Designing a nanobody against a bacterial protein-L-isoaspartate O-methyltransferase

The target is a bacterial protein-L-isoaspartate O-methyltransferase, an enzyme that helps repair damaged aspartyl residues in proteins. The site is a strand near its C-terminus, together with a neighbouring strand and a helix.

Target sequence: MTGEGGRRPDPLERADDVAQAMRDLDRRAFLPPDQRPHAHEDRPLPLGHGLTCSQPSTVATMLRRLHVPVGARVLDVGSGSGWTTALLARLVGPRGEVLGLELDPGLAQWGAGNLAATRQPWARIEPATPGVLGREVPGGWSRVLVSAAAPRLPDALLRQVADGGRVVLPVRTTLWVVERRGETFVHRRLGSYAFVPLR

Starting nanobody: QVQLQESGGGLVQPGGSLRLSCTASESISSFYSVGWYRQISGKERELVARITIKLGKIDYSDSVKGRFTITRDNTKNTVYLQMNSLKRGDTAVYYCNAIRDDGEIIIDIWGQGTQVTVSS

Modelled complex:
Amino acid sequence: MTGEGGRRPDPLERADDVAQAMRDLDRRAFLPPDQRPHAHEDRPLPLGHGLTCSQPSTVATMLRRLHVPVGARVLDVGSGSGWTTALLARLVGPRGEVLGLELDPGLAQWGAGNLAATRQPWARIEPATPGVLGREVPGGWSRVLVSAAAPRLPDALLRQVADGGRVVLPVRTTLWVVERRGETFVHRRLGSYAFVPLR
Amino acid sequence: QVQLQESGGGLVQPGGSLRLSCTASESISSFYSVGWYRQISGKERELVARITIKLGKIDYSDSVKGRFTITRDNTKNTVYLQMNSLKRGDTAVYYCNAIRDDGEIIIDIWGQGTQVTVSS
């Protein structure tokens, strides 16, 4: 048994870490003042302009199924208020990297401020480039979270995923997990969920 | 793990013909669909031709209808794309693709691609 120096987090142990991250980084801090009294409610909450802060049980499901490793390089598409970006930052830890992308520039700026308050400098939020889904990086992303519904499985984004990497994304009303295994992509349906459309 | 291996690409003059082959490492009768996509330089992959296995349904993109023919040989686990009347606009990397769909799990499998160049 040679696991002492090479012990990796068990995926089930990462599920416990999701619950802890969500306790440490309560949704309340990522909501506009008029929505904060509703932070405990298990539903999407409005951020304005047709945008929402995601339902906590949905976020928990997505993060658990994403299997975020410590030290991973993670892309958060549709970062919104910055809540999921902050949660991902907690899961990867200071040796990891998180990039949140948000198409609405005002929301991106506001989310970046919310994220900064968590003092996790290995995570950042930037405005997304219109017409470009994701961000190409050398070697690809180990994990990708998408928080807005795509009209179909987005091939271009899936190809930004590193070999052995994993994506959790909604397509219309269905939540999917996609794993990349070389040139093979394995897609699993997780159930029906409500998301704002991915633009 | 299912693997797809393409062959038959190459350089051909306009109006010429090529036949692409895609051999699967397991029975193609177990797939939901199998077919061909292509990537023209600077563009995303686009469907060329596809067989939906259980239905026997064949779909072609409009740009290749009447010129390309997809067929299969189940005994060799192979799908063919006969490309006739080739045009310079057909220059692309051609990829074999297979889908296995168990209802809950969809496995999307790609080959490495084979280059087709139509040039005089």

Every structure and every change in binding described here is computed, and none is measured. Numbering runs sequentially along each chain, not by an antibody scheme, and all mutations are in the binder.

At the start, the binder's CDR3 lies along the target strand from T184 to R189. Binder residues E104, I106, D108 and W110 pair through backbone hydrogen bonds with target R189, H187, F185 and E183, respectively. This design is our first running best.

Round 1. Binder D101, in CDR3, has no steady contact with the target. What's the binding verdict on D101F? Prediction: unfavorable, with weaker binding. The variant cannot be placed reliably on the target. No lost contact explains this, though exchanging a charge for an aromatic ring may disturb the loop. D101 stays.

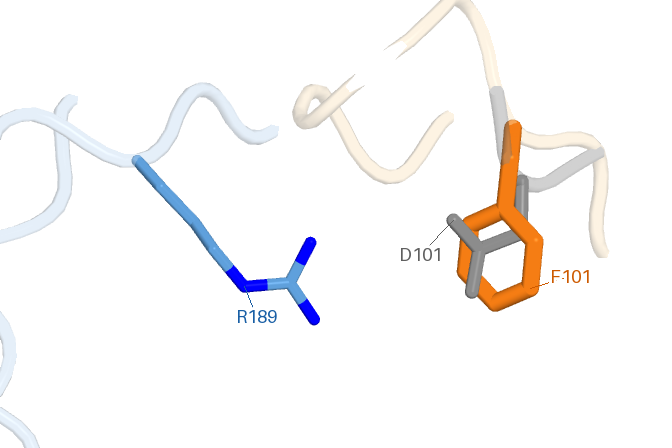
D101F overlaid on the earlier pose near target R189, with the old side chain gray, the new one orange and target residues blue. These views use one predicted model apiece and draw its polar contacts as dashes; the discussion ignores those that don't recur across predictions.

Round 2. Binder I106, in CDR3, rests against target W176 and H187 and pairs with the H187 backbone. Where does the I106P variant land relative to the running best? Prediction: below it, with no dependable binding pose. Proline has no backbone NH to donate, so it probably interrupts the strand pairing. We keep I106.

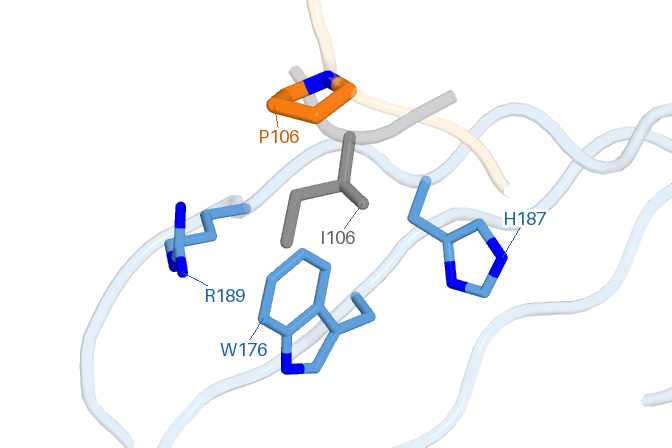
I106P overlaid on the earlier pose, with target W176, H187 and R189.

Round 3. Binder Y32 sits in CDR1 and makes no lasting target contact. Can you tell me what Y32N does to affinity? Prediction: it raises it. N32 also stays off the target. Elsewhere, binder Q1 gains a hydrogen bond to the backbone of target R181, while binder W110 stops packing against target E183. The benefit is presumably indirect, and Y32N joins the running best.

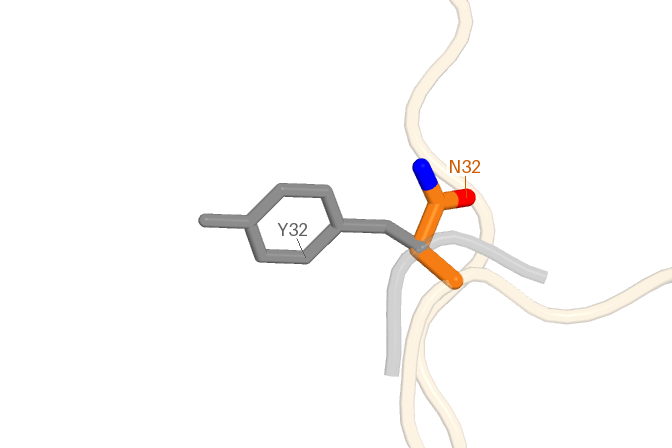
Y32N, with no target residue close enough to draw.

Round 4. In CDR3, G103 hydrogen-bonds through its backbone to target R189, I106 lies against W176 and H187, and I107 grazes T184, F185 and V186. What's the verdict on G103S, I106L and I107F together? Prediction: strongly unfavorable, with much weaker binding. No credible pose emerges, and we cannot assign the loss to any one mutation. All are dropped.

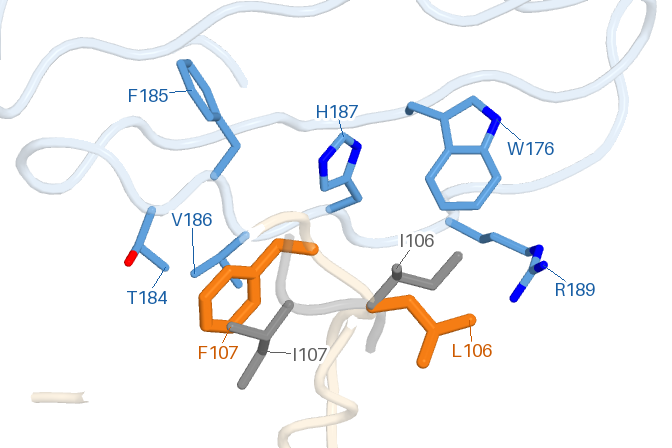
I106L and I107F overlaid on the earlier pose, with target W176, T184 to H187, and R189.

Round 5. Take binder I106 alone, nestled against target W176 and H187. Where does I106H land? Prediction: far below the running best, with its placement uncertain. Histidine can still pair through its backbone, so the likely trouble is a flat, polar ring where a branched hydrocarbon fitted. I106 stays.

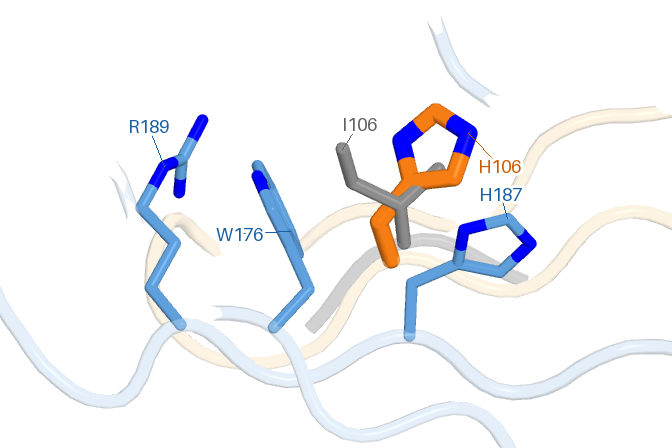
I106H, with target W176, H187 and R189.

Round 6. Methionine offers a flexible, nonpolar replacement for the isoleucine touching target W176 and H187. What does I106M do to affinity? Prediction: it lowers it sharply, and no convincing pose remains. Hydrophobicity alone seems insufficient. Isoleucine branches at its beta carbon, which favors an extended strand and may also shape the fit. We discard I106M.

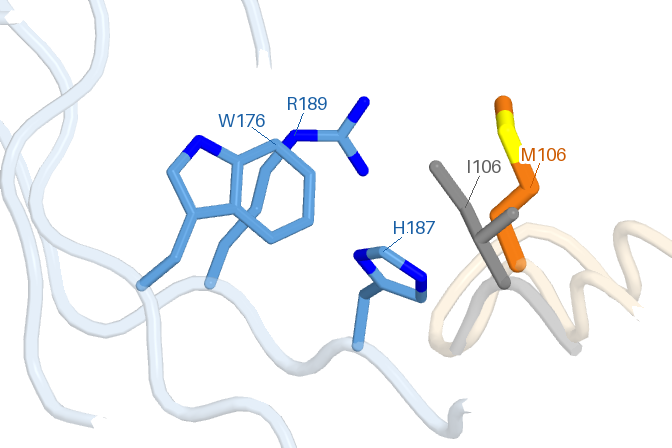
I106M overlaid on the earlier pose, with target W176, H187 and R189.

Round 7. Binder I106 contacts target W176 and H187, while its CDR3 neighbours I107 and I109 only brush T184 to V186 and E183 to T184, respectively. What's the verdict on I106D, I107H and I109A? Prediction: much weaker binding, with no trustworthy pose. A charge against the W176 ring is a plausible cost, but the mutations cannot be separated. None is kept.

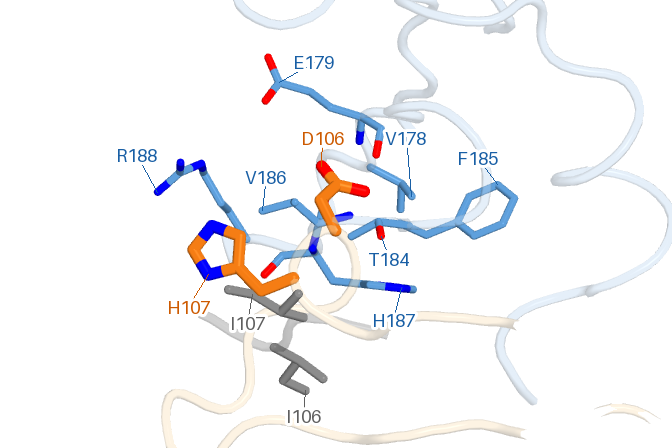
I106D and I107H overlaid on the earlier pose, with target V178, E179 and T184 to R188.

Round 8. Binder D108, in CDR3, pairs with the backbone of target F185 and also packs against that residue. Where does D108S land? Prediction: above the running best. Serine keeps the pairing but gives up the packing, and binder I106 gains a further hydrogen bond from its backbone to target H187. A small, neutral side chain may let the strands settle together more easily. D108S is carried forward.

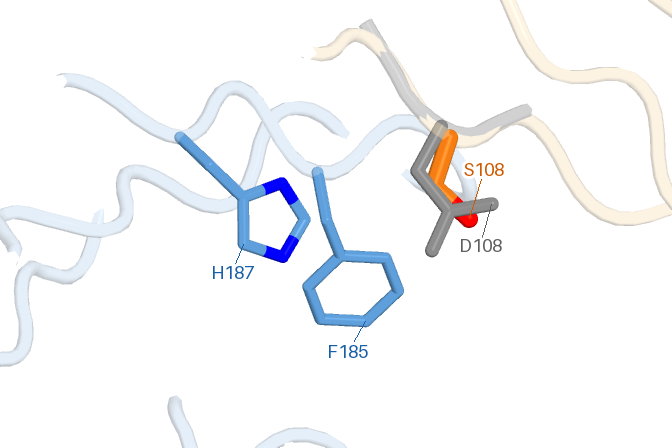
D108S, with target F185 and H187.

Round 9. Binder T52, in CDR2, has no regular contact with the target. What does T52E do to affinity? Prediction: it raises it. E52 makes no steady contact either, so the contacts leave the gain unexplained. Long-range attraction to this arginine-rich site is only a possibility. T52E enters the running best.

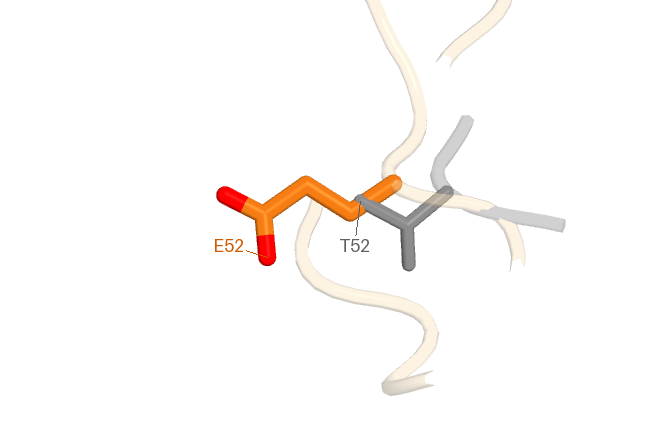
T52E, with no target residue near enough to show.

Round 10. Binder I107 lightly touches target T184, F185 and V186. What's the binding verdict on I107L? Prediction: indifferent, with no real change. Leucine packs against V186, and this position appears to accept either aliphatic shape. The running best retains I107.

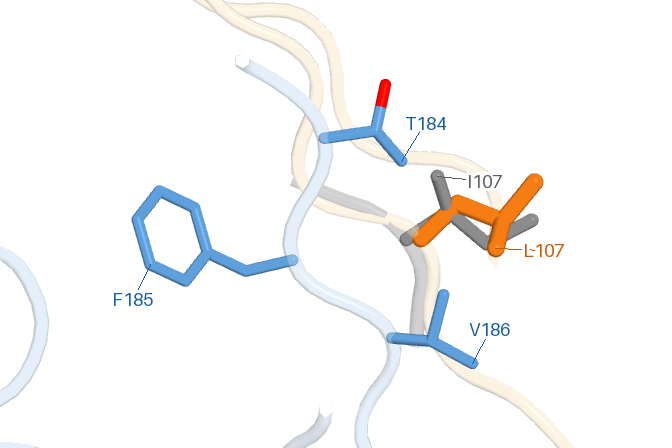
I107L, with target T184, F185 and V186.

Round 11. Along CDR3, G103 now just grazes target R189, I105 leans on R188, and I109 on T184. Where does the variant with G103Q, I105Y and I109Q land? Prediction: below the running best. Q103 makes no steady contact, Y105 reaches V186 as well as R188, and Q109 still meets T184. Binder I106, however, loses its packing on target H187, which may outweigh the added contact. We cannot single out a cause, and the set is dropped.

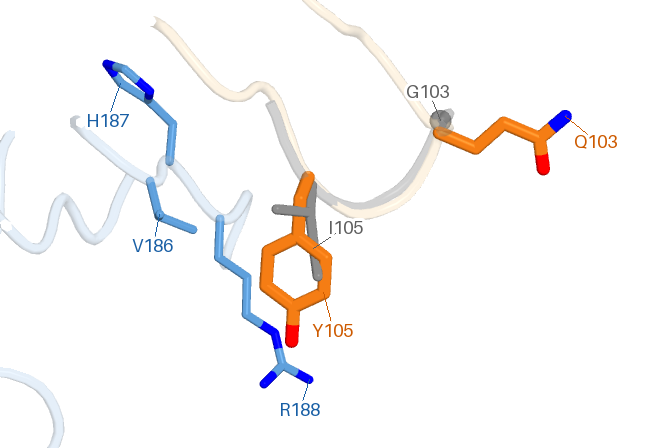
I105Y and G103Q, with target V186, H187 and R188.

Round 12. Binder L55 in CDR2 and R100 in CDR3 have no steady target contacts, while I109 rests on target T184. What do L55S, R100K and I109S do to affinity? Prediction: together they raise it. S55 and K100 stay off the target, S109 hydrogen-bonds to T184, and binder I107 now packs against target V186. A hydroxyl is a natural partner for threonine, though the credit belongs to the group. All three are carried forward.

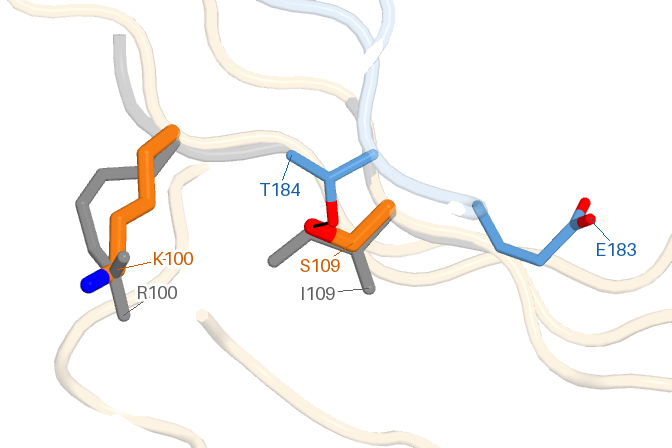
I109S and R100K, with target E183 and T184.

Round 13. Binder I106 packs against target W176 and H187, and its backbone is hydrogen-bonded to H187. What's the verdict on I106A? Prediction: strongly unfavorable, with much weaker binding. Alanine preserves the hydrogen bonding but loses the packing. That suggests backbone pairing is not enough without a side chain covering those rings. I106 stays.

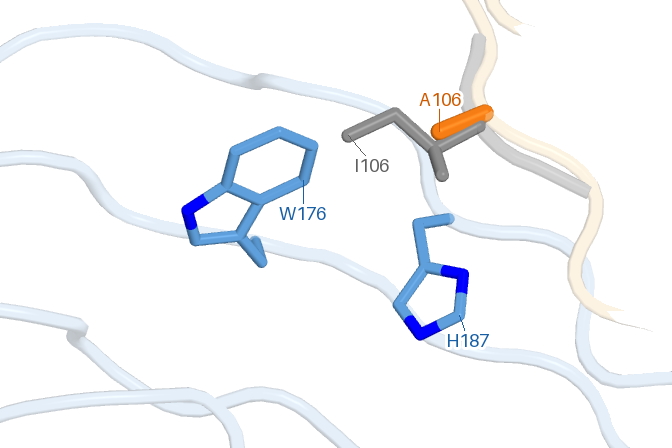
I106A, with target W176 and H187.

Round 14. Binder I105 lies against target R188. Where does I105L land relative to the running best? Prediction: on par. Leucine touches both V186 and R188, and binder E104 gains a salt bridge with target R188. Notice that added contacts need not improve predicted binding. We keep I105.

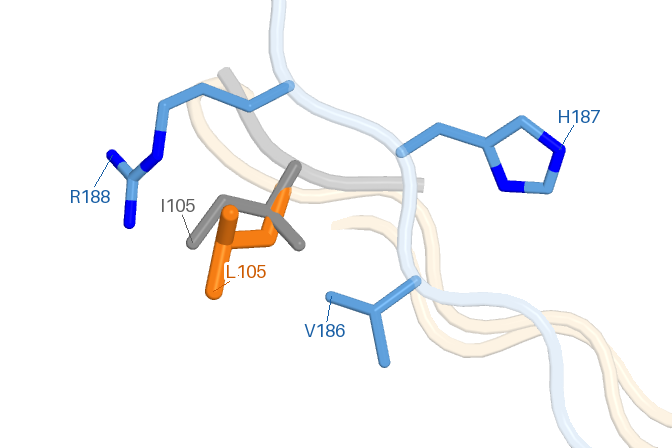
I105L, with target V186, H187 and R188.

Round 15. Binder E52 is off the target, S108 pairs with target F185, and S109 hydrogen-bonds to T184. What do E52T, S108T and S109I do to affinity? Prediction: they lower it. T52 makes no steady contact, and T108 keeps the pairing while adding a hydrogen bond to target H187. I109 trades the T184 hydrogen bond for packing, and binder I106 loses its extra backbone bond to H187. Undoing T52E probably costs something, but the other mutations may too. None is kept.

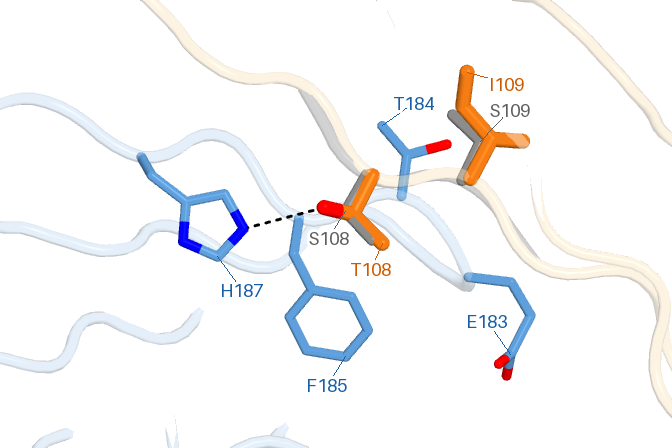
S108T and S109I, with target E183, T184, F185 and H187.

Round 16. Binder I106 sits against target W176 and H187, S108 pairs with F185, and S109 bonds to T184. What's the verdict on I106L, S108A and S109G? Prediction: much weaker binding, and no reliable pose. Leucine and alanine lack the branching or hydroxyl of their predecessors, and glycine may loosen the strand. I106L also appeared in round 4, which makes it suspect, but it is never tested alone. The running best stands.

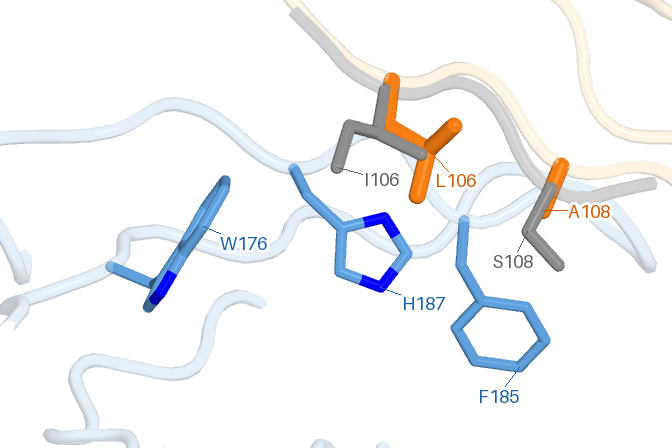
I106L and S108A overlaid on the earlier pose, with target W176, F185 and H187.

Round 17. Binder S108 meets target F185 through its backbone. Where does S108T land on its own? Prediction: below the running best. Threonine keeps that pairing and packs against target H187. Since serine outperforms both aspartate and threonine, we can infer that extra bulk is unwelcome here. S108 stays.

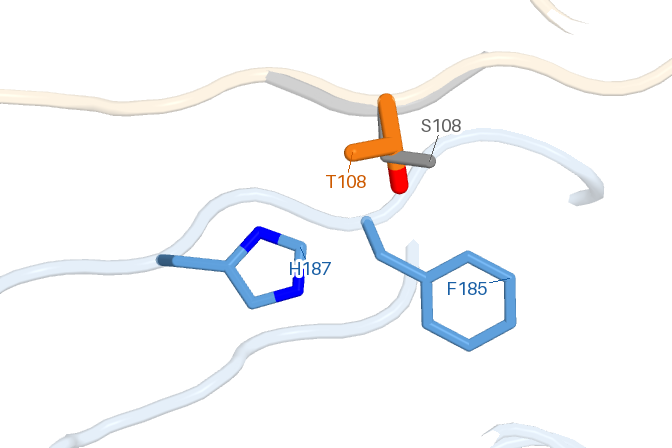
S108T, with target F185 and H187.

Round 18. Binder I106 covers target W176 and H187 while hydrogen-bonding to H187. What does I106W do to affinity? Prediction: it lowers it. Tryptophan keeps the hydrogen bonding and H187 packing but exchanges W176 for target L153. Binder framework residue R45 also gains a salt bridge with target D155. The large ring probably fits poorly where isoleucine sat, and I106W is dropped.

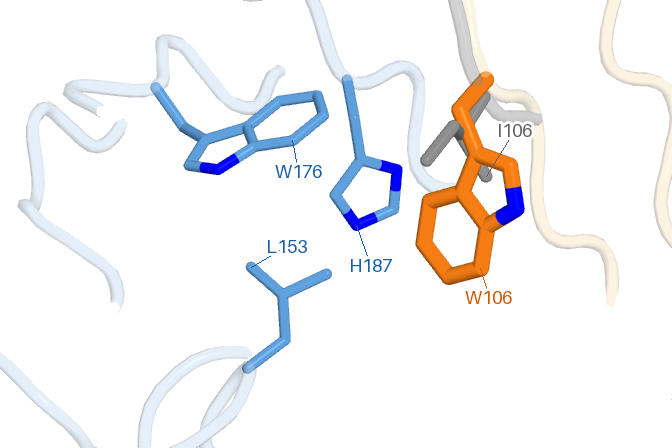
I106W, with target L153, W176 and H187.

The overall best is the design from round 12, carrying Y32N, T52E, L55S, R100K, D108S and I109S. It is predicted to bind far better than the start, with a confidently modelled interface.

Final nanobody: QVQLQESGGGLVQPGGSLRLSCTASESISSFNSVGWYRQISGKERELVARIEIKSGKIDYSDSVKGRFTITRDNTKNTVYLQMNSLKRGDTAVYYCNAIKDDGEIIISSWGQGTQVTVSS

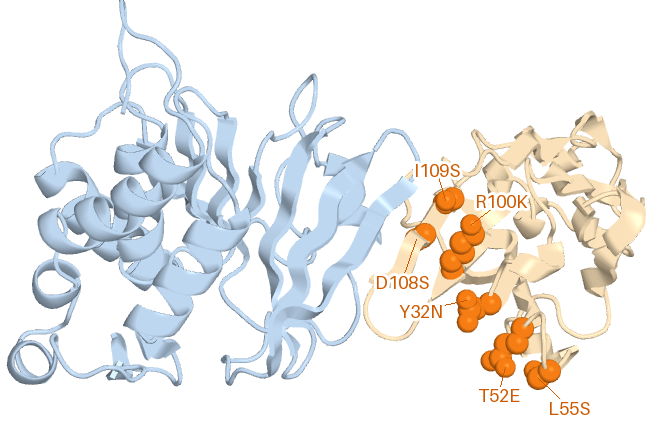
The final complex, with the target pale blue, the binder pale orange and side chains that differ from the start as orange spheres.

So what does this target want? The predictions favor an extended CDR3 paired with the target backbone at H187, F185 and E183. Above all, they favor isoleucine at binder position 106, packed against target W176 and H187. Binder positions 105 and 107 accept isoleucine or leucine against target R188 and V186. Position 108 does best with a small serine, and serine at 109 supplies a hydrogen bond to target T184, although its benefit is never isolated. Framework W110 packs against target E183 and F185, and R45 against R159 despite their like charges, but neither is varied. Away from the interface, N32 and E52 are favored for reasons the contacts do not settle.

The predictions argue against replacing I106, whether with something smaller, larger, more flexible or more polar, or with proline. They also disfavor aspartate or threonine at 108 and phenylalanine at 101. New contacts alone are a poor guide, since several variants gain them with no rise in predicted affinity.